Client: The target is the TatD-like 3'-5' ssDNA/RNA exonuclease from Pecten maximus: MRTQVQGDTRIVVSVGLHPHQVGEGQHLLPFLRCLDNSACGAFGEVGIDLTTNCTCRPRCRDPVACRRGQTEGQEVVLTTVLQRAVVKASLPLVLHCRDGGSGQAAASALKCIRQVPGATELVMHWHCFTGSVEQVQEWERYLPNLYLGVTALSLRTEASRRALREHDSGRLLLESDAPYLVPSGAGEGPNTPWLLGHVLRELAGLRGENPGQLAVVLNTNARRVYSLP

The starting binder is a nanobody, numbered sequentially: QVQLQESGGGLVQAGGSLRLSCAASGSGIRIRWAGWYRQAPGKEREFVATITGSGTTYYADSVKGRFTISRDNAKNTVYLQMNSLKPEDTAVYYCAVLVSYLGDPRYFDRYWGQGTQVTVSS

Computed backbone of the complex, before any changes:
């Protein structure tokens, strides 16, 4: 679990918990306390990551069972977070989904969301989107408030480039390689350099759109999703 | 733009009932999610009840069986029926809503009410 920073800089940081990290226990309770705090601006990051190996030592005796246990642990954590989110003022949920291209993490996360009553109506931020058009279409069948987070990685993967070329700009969020920052006393809007960085320019180029106009839309989306001025 | 008007609070004897209302006013809006929260003096704001656009409800354990959240989509209004009131229910009650726009449902905004006092005398 990552530390949240309050005050002049708003950084919402969370980690997906691996099954071995869930076994360490100390990360889950502080994270749940943050979710319950009225100053918390979002739930997450939480989700499914199928790209990591187990940490059994000296060696894994049953890789299939260990992989299943890791996945089940991540699903329990995600379900717990979803149950908390449906009772808190509809704050956004920041979703982590990684599987190396198989789509299994996205399918598992969607299954968890659909099993928690009311959770499909939450505002969902698919963090660092690297999915396909088909995965987005499946998610949108059930998730009317879905936003795709665009990073440099999102723009390197051919499947996500295809999805992002035509996707509704009103459902995109811009992410940087650095934590989100809201500079004190700095200008707002399109002349904020890190908000208008290479990710914005590359995304606009991919879409055949004006970067300044796209930046206005993306800033509006972020303000609504994260309740920013 | 969108404004929330909370009503129905007041003073009531223990065992009595109140019905809180939260009406969202604004052009072309629809309530997507709503909730009630309360804050007693010297305490943190706590969850009371929520209702989603599909009608799914959740309640805090302390109010289950006594409180009922409901909504009227035609009036863009959310209600909290509070029965069997206890002195420990005394608090300022806040409505919170997520609204969407009929002209473009991909846009939404969140609003909090100003709060309405509920006082339960013993």
């Amino acid at each position: 679990m990552r530390t949240q920073v309050q005050g002049d800089t708003r950084i919402v940081v969370s980690v997906g918990l691996h099954p071995h990290q869930v076994g360490e226990g100390q990360h889950l309770l502080p994270f749940l306390r943050c979710l319950d705090n009225s100053a918390c601006g979002a739930f997450g990051e939480v989700g499914i990551d199928l790209t990591t190996n187990c940490t059994c030592r000296p060696r894994c005796r049953d890789p299939v069972a260990c992989r299943r246990g890791q996945t089940e642990g991540q699903e329990v954590v995600l379900t717990t977070v979803l149950q908390r989110a449906v009772v808190k003022a509809s704050l956004p949920l920041v979703l982590h989904c990684r599987d190396g291209g198989s789509g299994q993490a996205a399918a598992s996360a969607l299954k968890c969301i659909r099993q928690v009553p009311g959770a499909t109506e939450l505002v969902m931020h698919w963090h660092c989107f690297t999915g396909s058009v088909e995965q987005v279409q499946e998610w949108e069948r059930y998730l009317p408030n879905l936003y795709l987070g665009v990073t440099a990685l999102s723009l390197r993967t051919e499947a996500s480039r295809r999805a992002l070329r035509e996707h509704d700009s009103g459902r995109l969020l811009l992410e940087s390689d650095a934590p989100y920052l809201v500079p004190s006393g700095a200008g707002e809007g399109p002349n904020t350099p890190w908000l208008l960085g290479h990710v914005l320019r590359e995304l606009a180029g991919l879409r055949g759109e004006n970067p300044g106009q796209l930046a206005v839309v993306l800033n509006t989306n972020a303000r609504r999703v994260y309740s920013l001025p | 733009q969108v404004q929330l008007q909370e009503s129905g609070g007041g003073l009531v004897q223990a065992g009595g009932s109140l019905r809180l209302s939260c009406a969202a006013s604004g052009s072309g809006i629809r309530i997507r999610w709503a909730g009630w929260y309360r804050q007693a003096p010297g305490k943190e704001r706590e969850f009371v009840a929520t209702i989603t656009g599909s009608g799914t409800t959740y309640y805090a354990d302390s109010v289950k069986g006594r409180f009922t959240i409901s909504r009227d989509n035609a009036k863009n209004t959310v209600y909290l029926q509070m029965n069997s009131l206890k002195p420990e229910d005394t608090a300022v009650y806040y409505c919170a809503v997520l609204v969407s726009y009929l002209g473009d449902p991909r846009y939404f905004d969140r609003y909090w009410g100003q709060g309405t006092q509920v006082t339960v005398s013993s």

Consultant: All structures here, and all verdicts on whether binding rises, falls or holds, are computed rather than measured.

Client: True or false: F108→R in CDR3 would cost the binder some binding.

Consultant: False; predicted binding is retained. F108 packs against target V123, Y147, R224 and V225, whereas arginine hydrogen-bonds to target N145. Nearby, binder D104 gains a salt bridge to target R224, while binder R106 loses its backbone hydrogen bond to target Y147. Gains and losses may cancel, and the starting design remains the baseline.

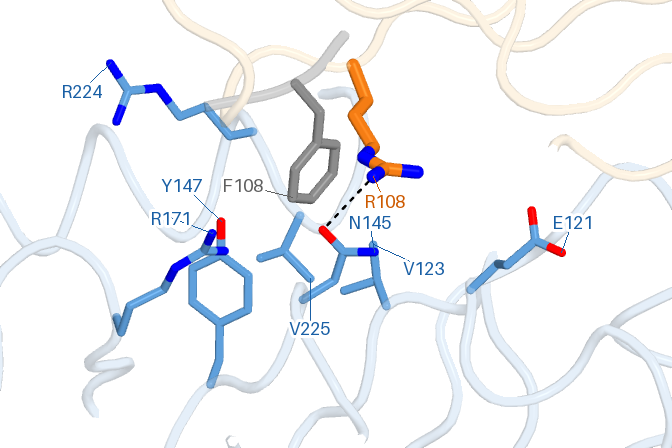
F108→R, with the old side chain gray, the new one orange, and target residues including N145, Y147 and R224 blue. Here and below, any dashes link polar atoms that lie close in one sampled model; the description keeps to bonds found in a majority of the models.

Client: Is S54→N in CDR2 enhancing, neutral or detrimental for affinity?

Consultant: Strongly detrimental, by prediction. S54 hydrogen-bonds to target E121 through both backbone and side chain, but the variant cannot be placed reliably on the target. The larger amide may fit this turn poorly. Serine stays.

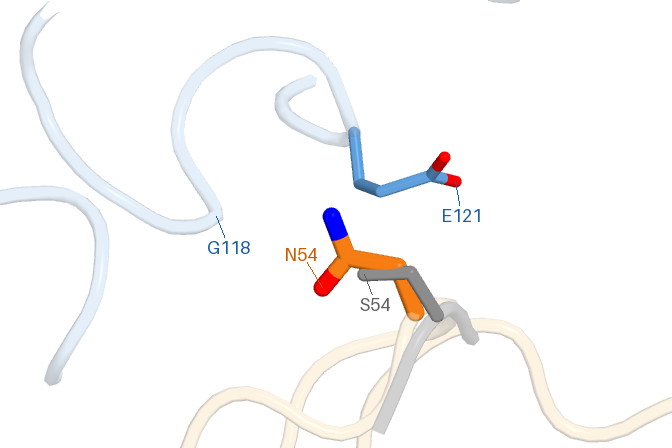
S54→N beside target G118 and E121.

Client: Does the binder bind better with W33→I in CDR1?

Consultant: Yes, it is predicted to. Tryptophan lies against target K88 and A89 and hydrogen-bonds to the V86 backbone; isoleucine instead meets target G118 and E121. Binder Y37 gains packing with target A89, and binder T52 with target G118, although T52 and S54 give up their hydrogen bonds to target E121. The smaller side chain may let this face settle more snugly. This variant becomes the baseline.

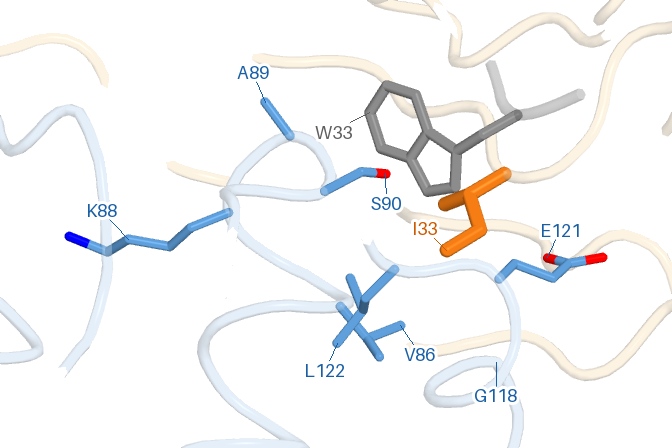
W33→I among target V86, K88, A89, G118 and E121.

Client: What's the binding outcome of F108→Y?

Consultant: No meaningful shift is predicted. In this baseline, F108 rests against target E121, P144 and N145. Tyrosine keeps the E121 and N145 contacts, and its hydroxyl finds no hydrogen bond, so it seems to add little. The mutation is not kept.

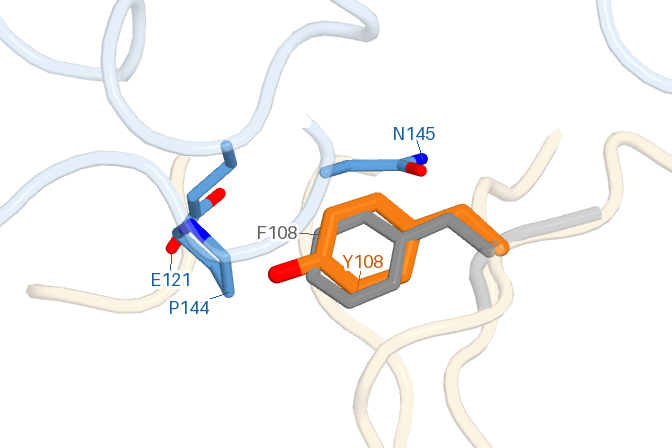
F108→Y with target E121, P144 and N145.

Client: How does D104→E in CDR3 alter the interaction?

Consultant: It leaves the modelled interaction essentially unaltered. Neither acid holds a consistent contact with the target, so the extra length apparently has nothing to grip. The baseline stands.

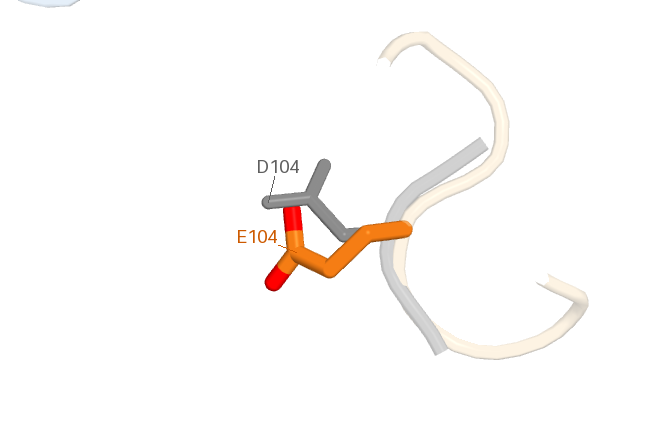
D104→E, with no target residue near enough to draw.

Client: True or false: T52→V in CDR2 would weaken binding.

Consultant: False; it gains predicted binding. Threonine touches target G118, and valine reaches P117 as well. Replacing the hydroxyl with a methyl plausibly suits this proline and glycine surface, especially as the hydroxyl no longer bonds to target E121. The gain comes despite binder G53 losing its backbone hydrogen bond to target E121, and binder Y58 its contact with target V86. V52 joins I33 in the baseline.

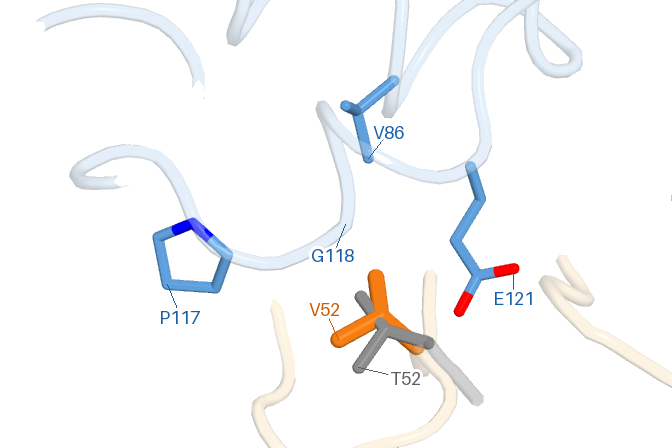
T52→V near target P117, G118 and E121.

Client: How would you classify R32→K in CDR1: enhancing, neutral or detrimental?

Consultant: Detrimental to computed affinity. Both residues pack against target E121 and form a salt bridge with it. Elsewhere, binder F108 loses target P144, while binder R110 gains a hydrogen bond to the target's V225 backbone. These changes do not clearly explain the drop, but positive charge alone seems insufficient. R32 stays.

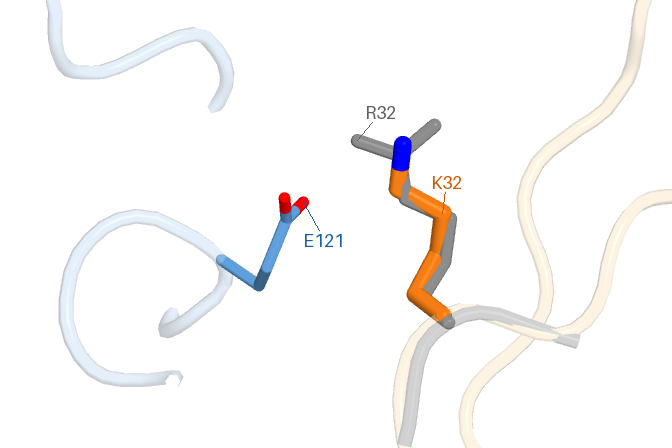
R32→K beside target E121.

Client: Is binding better with R106→Y in CDR3?

Consultant: No, it is predicted to be about the same. Arginine forms a salt bridge with target D168 but sits near the like charge of target R171. Tyrosine hydrogen-bonds to target D168 and the G170 backbone, packs against D168 and R171, and preserves the binder's backbone bond to R171. Relief from repulsion may offset the lost salt bridge. The baseline keeps R106.

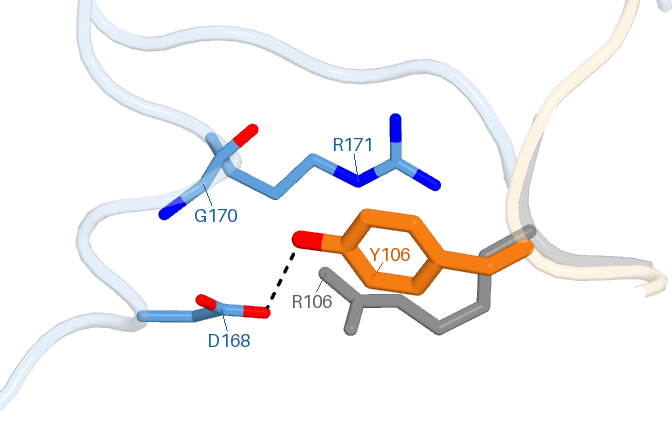
R106→Y with target D168, G170 and R171.

Client: What happens to binding with R110→P in CDR3?

Consultant: A large predicted reduction. R110 lies along target S90 and P92 and hydrogen-bonds to S227; with proline, no trustworthy bound arrangement emerges. Proline lacks arginine's reach and hydrogen-bond donors, and it constrains the backbone, any of which could be responsible. The mutation is dropped.

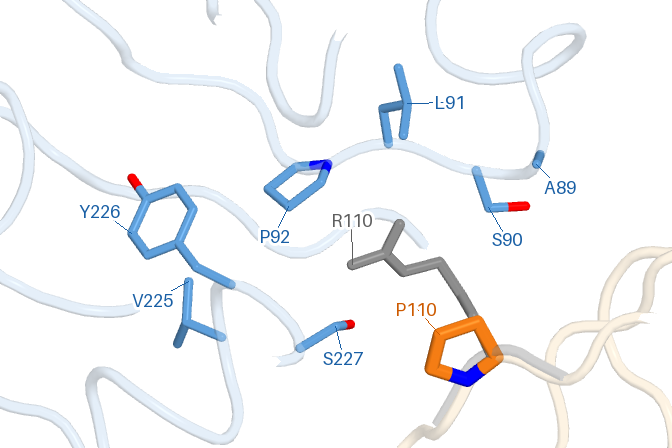
R110→P overlaid on the baseline's pose, near target S90, P92 and S227.

Client: Tell me how L102→E in CDR3 changes the interaction.

Consultant: Its computed strength barely changes. Neither leucine nor glutamate steadily engages the target, which probably explains why the new charge is tolerated. Binder Y107 picks up packing against target R171 without evident benefit. L102 remains.

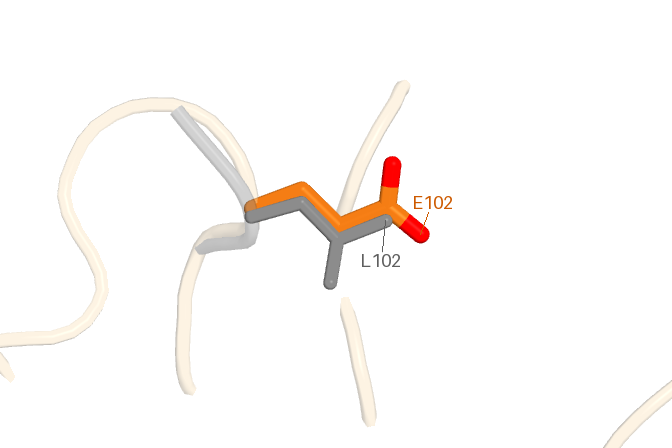
L102→E, with no target residue within drawing range.

Client: True or false: T50→W in CDR2 would sacrifice some binding.

Consultant: True, and the predicted loss is large. Threonine sits against target V87, and the variant has no dependable docking position. The bulky indole probably cannot fit where binder F47 and Y58 also gather around that valine. T50 stays.

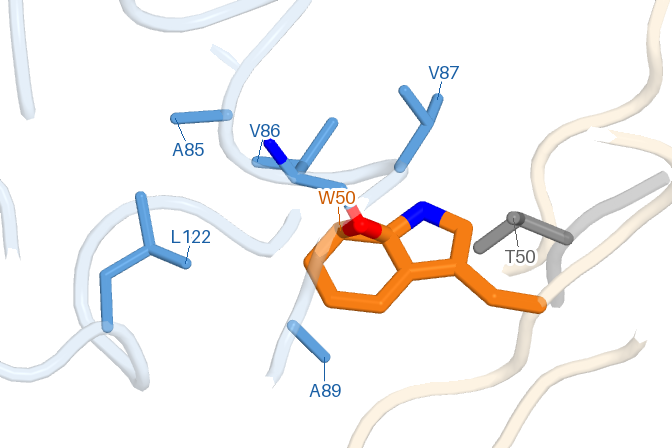
T50→W among target V86, V87, A89 and L122.

Client: On the present baseline, is F108→R enhancing, neutral or detrimental?

Consultant: Enhancing, according to the prediction. Arginine preserves phenylalanine's packing against target E121, P144 and N145, and adds a salt bridge to E121 and a hydrogen bond from its own backbone to N145. Binder Y107 also gains contact with target R171. In the starting design this mutation means surrendering the aromatic packing, whereas here it adds to existing contacts, which may explain the different result. R108 enters the baseline.

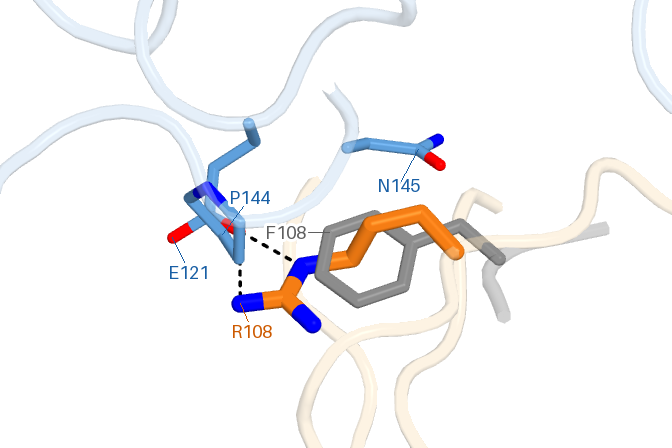
F108→R with target E121, P144 and N145.

Client: Does this baseline bind better with D104→E?

Consultant: No, expected binding is about the same. Aspartate has no stable target contact, and glutamate only grazes target R224, apparently too lightly for the opposite charges to help. D104 is retained.

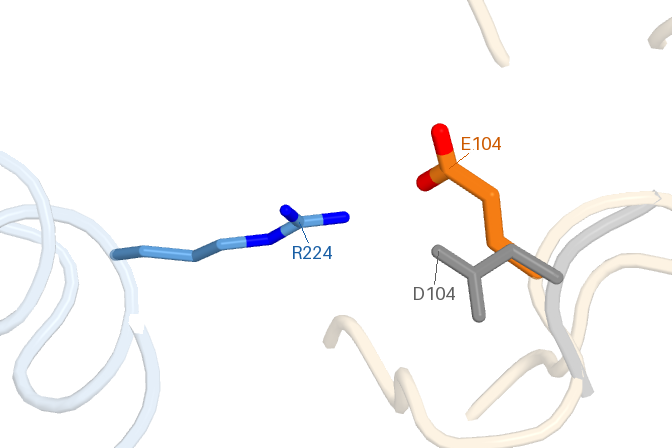
D104→E near target R224.

Client: What's the outcome for binding of R108→G?

Consultant: A predicted reduction. Glycine keeps the backbone hydrogen bond to target N145 but loses the packing and the salt bridge to target E121. This suggests that the arginine side chain itself contributes, and it stays.

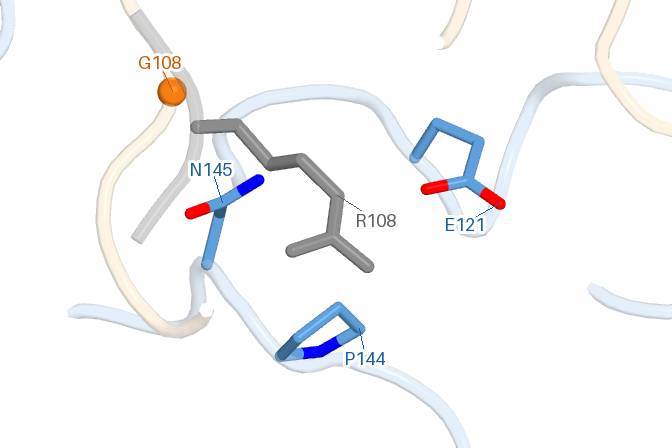
R108→G beside target E121, P144 and N145.

Client: Which design comes out best overall?

Consultant: The one carrying W33→I, T52→V and F108→R, which has a confidently modelled interface and is predicted to bind far better than the start: QVQLQESGGGLVQAGGSLRLSCAASGSGIRIRIAGWYRQAPGKEREFVATIVGSGTTYYADSVKGRFTISRDNAKNTVYLQMNSLKPEDTAVYYCAVLVSYLGDPRYRDRYWGQGTQVTVSS

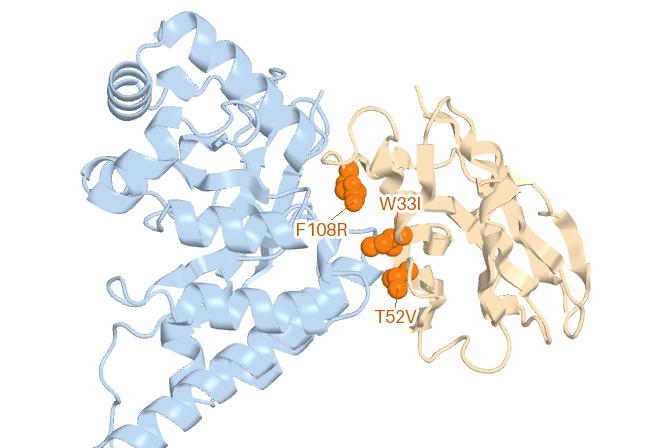
The final complex, with the target pale blue, the binder pale orange and side chains that differ from the start as orange spheres.

Client: What does this target want from a binder?

Consultant: The predictions favor compact, branched hydrophobic residues at binder positions 33 and 52, against the target patch of P117, G118 and E121. Beside them, binder Y37, F47, T50 and Y58 surround target V87, though only T50 among these is tested by mutation.

They also favor arginine at binder positions 32 and 108, next to target E121, and at 110, against target S90, P92 and S227. The advantage at 108 appears with I33 and V52 already present, so a neutral mutation can deserve another look once the interface shifts. Binder position 106 accepts arginine or tyrosine, and the mutations at 102 and 104 offer little.

For predicted binding, avoid tryptophan at 50, asparagine at 54 and proline at 110 above all, followed by lysine at 32 and glycine at 108.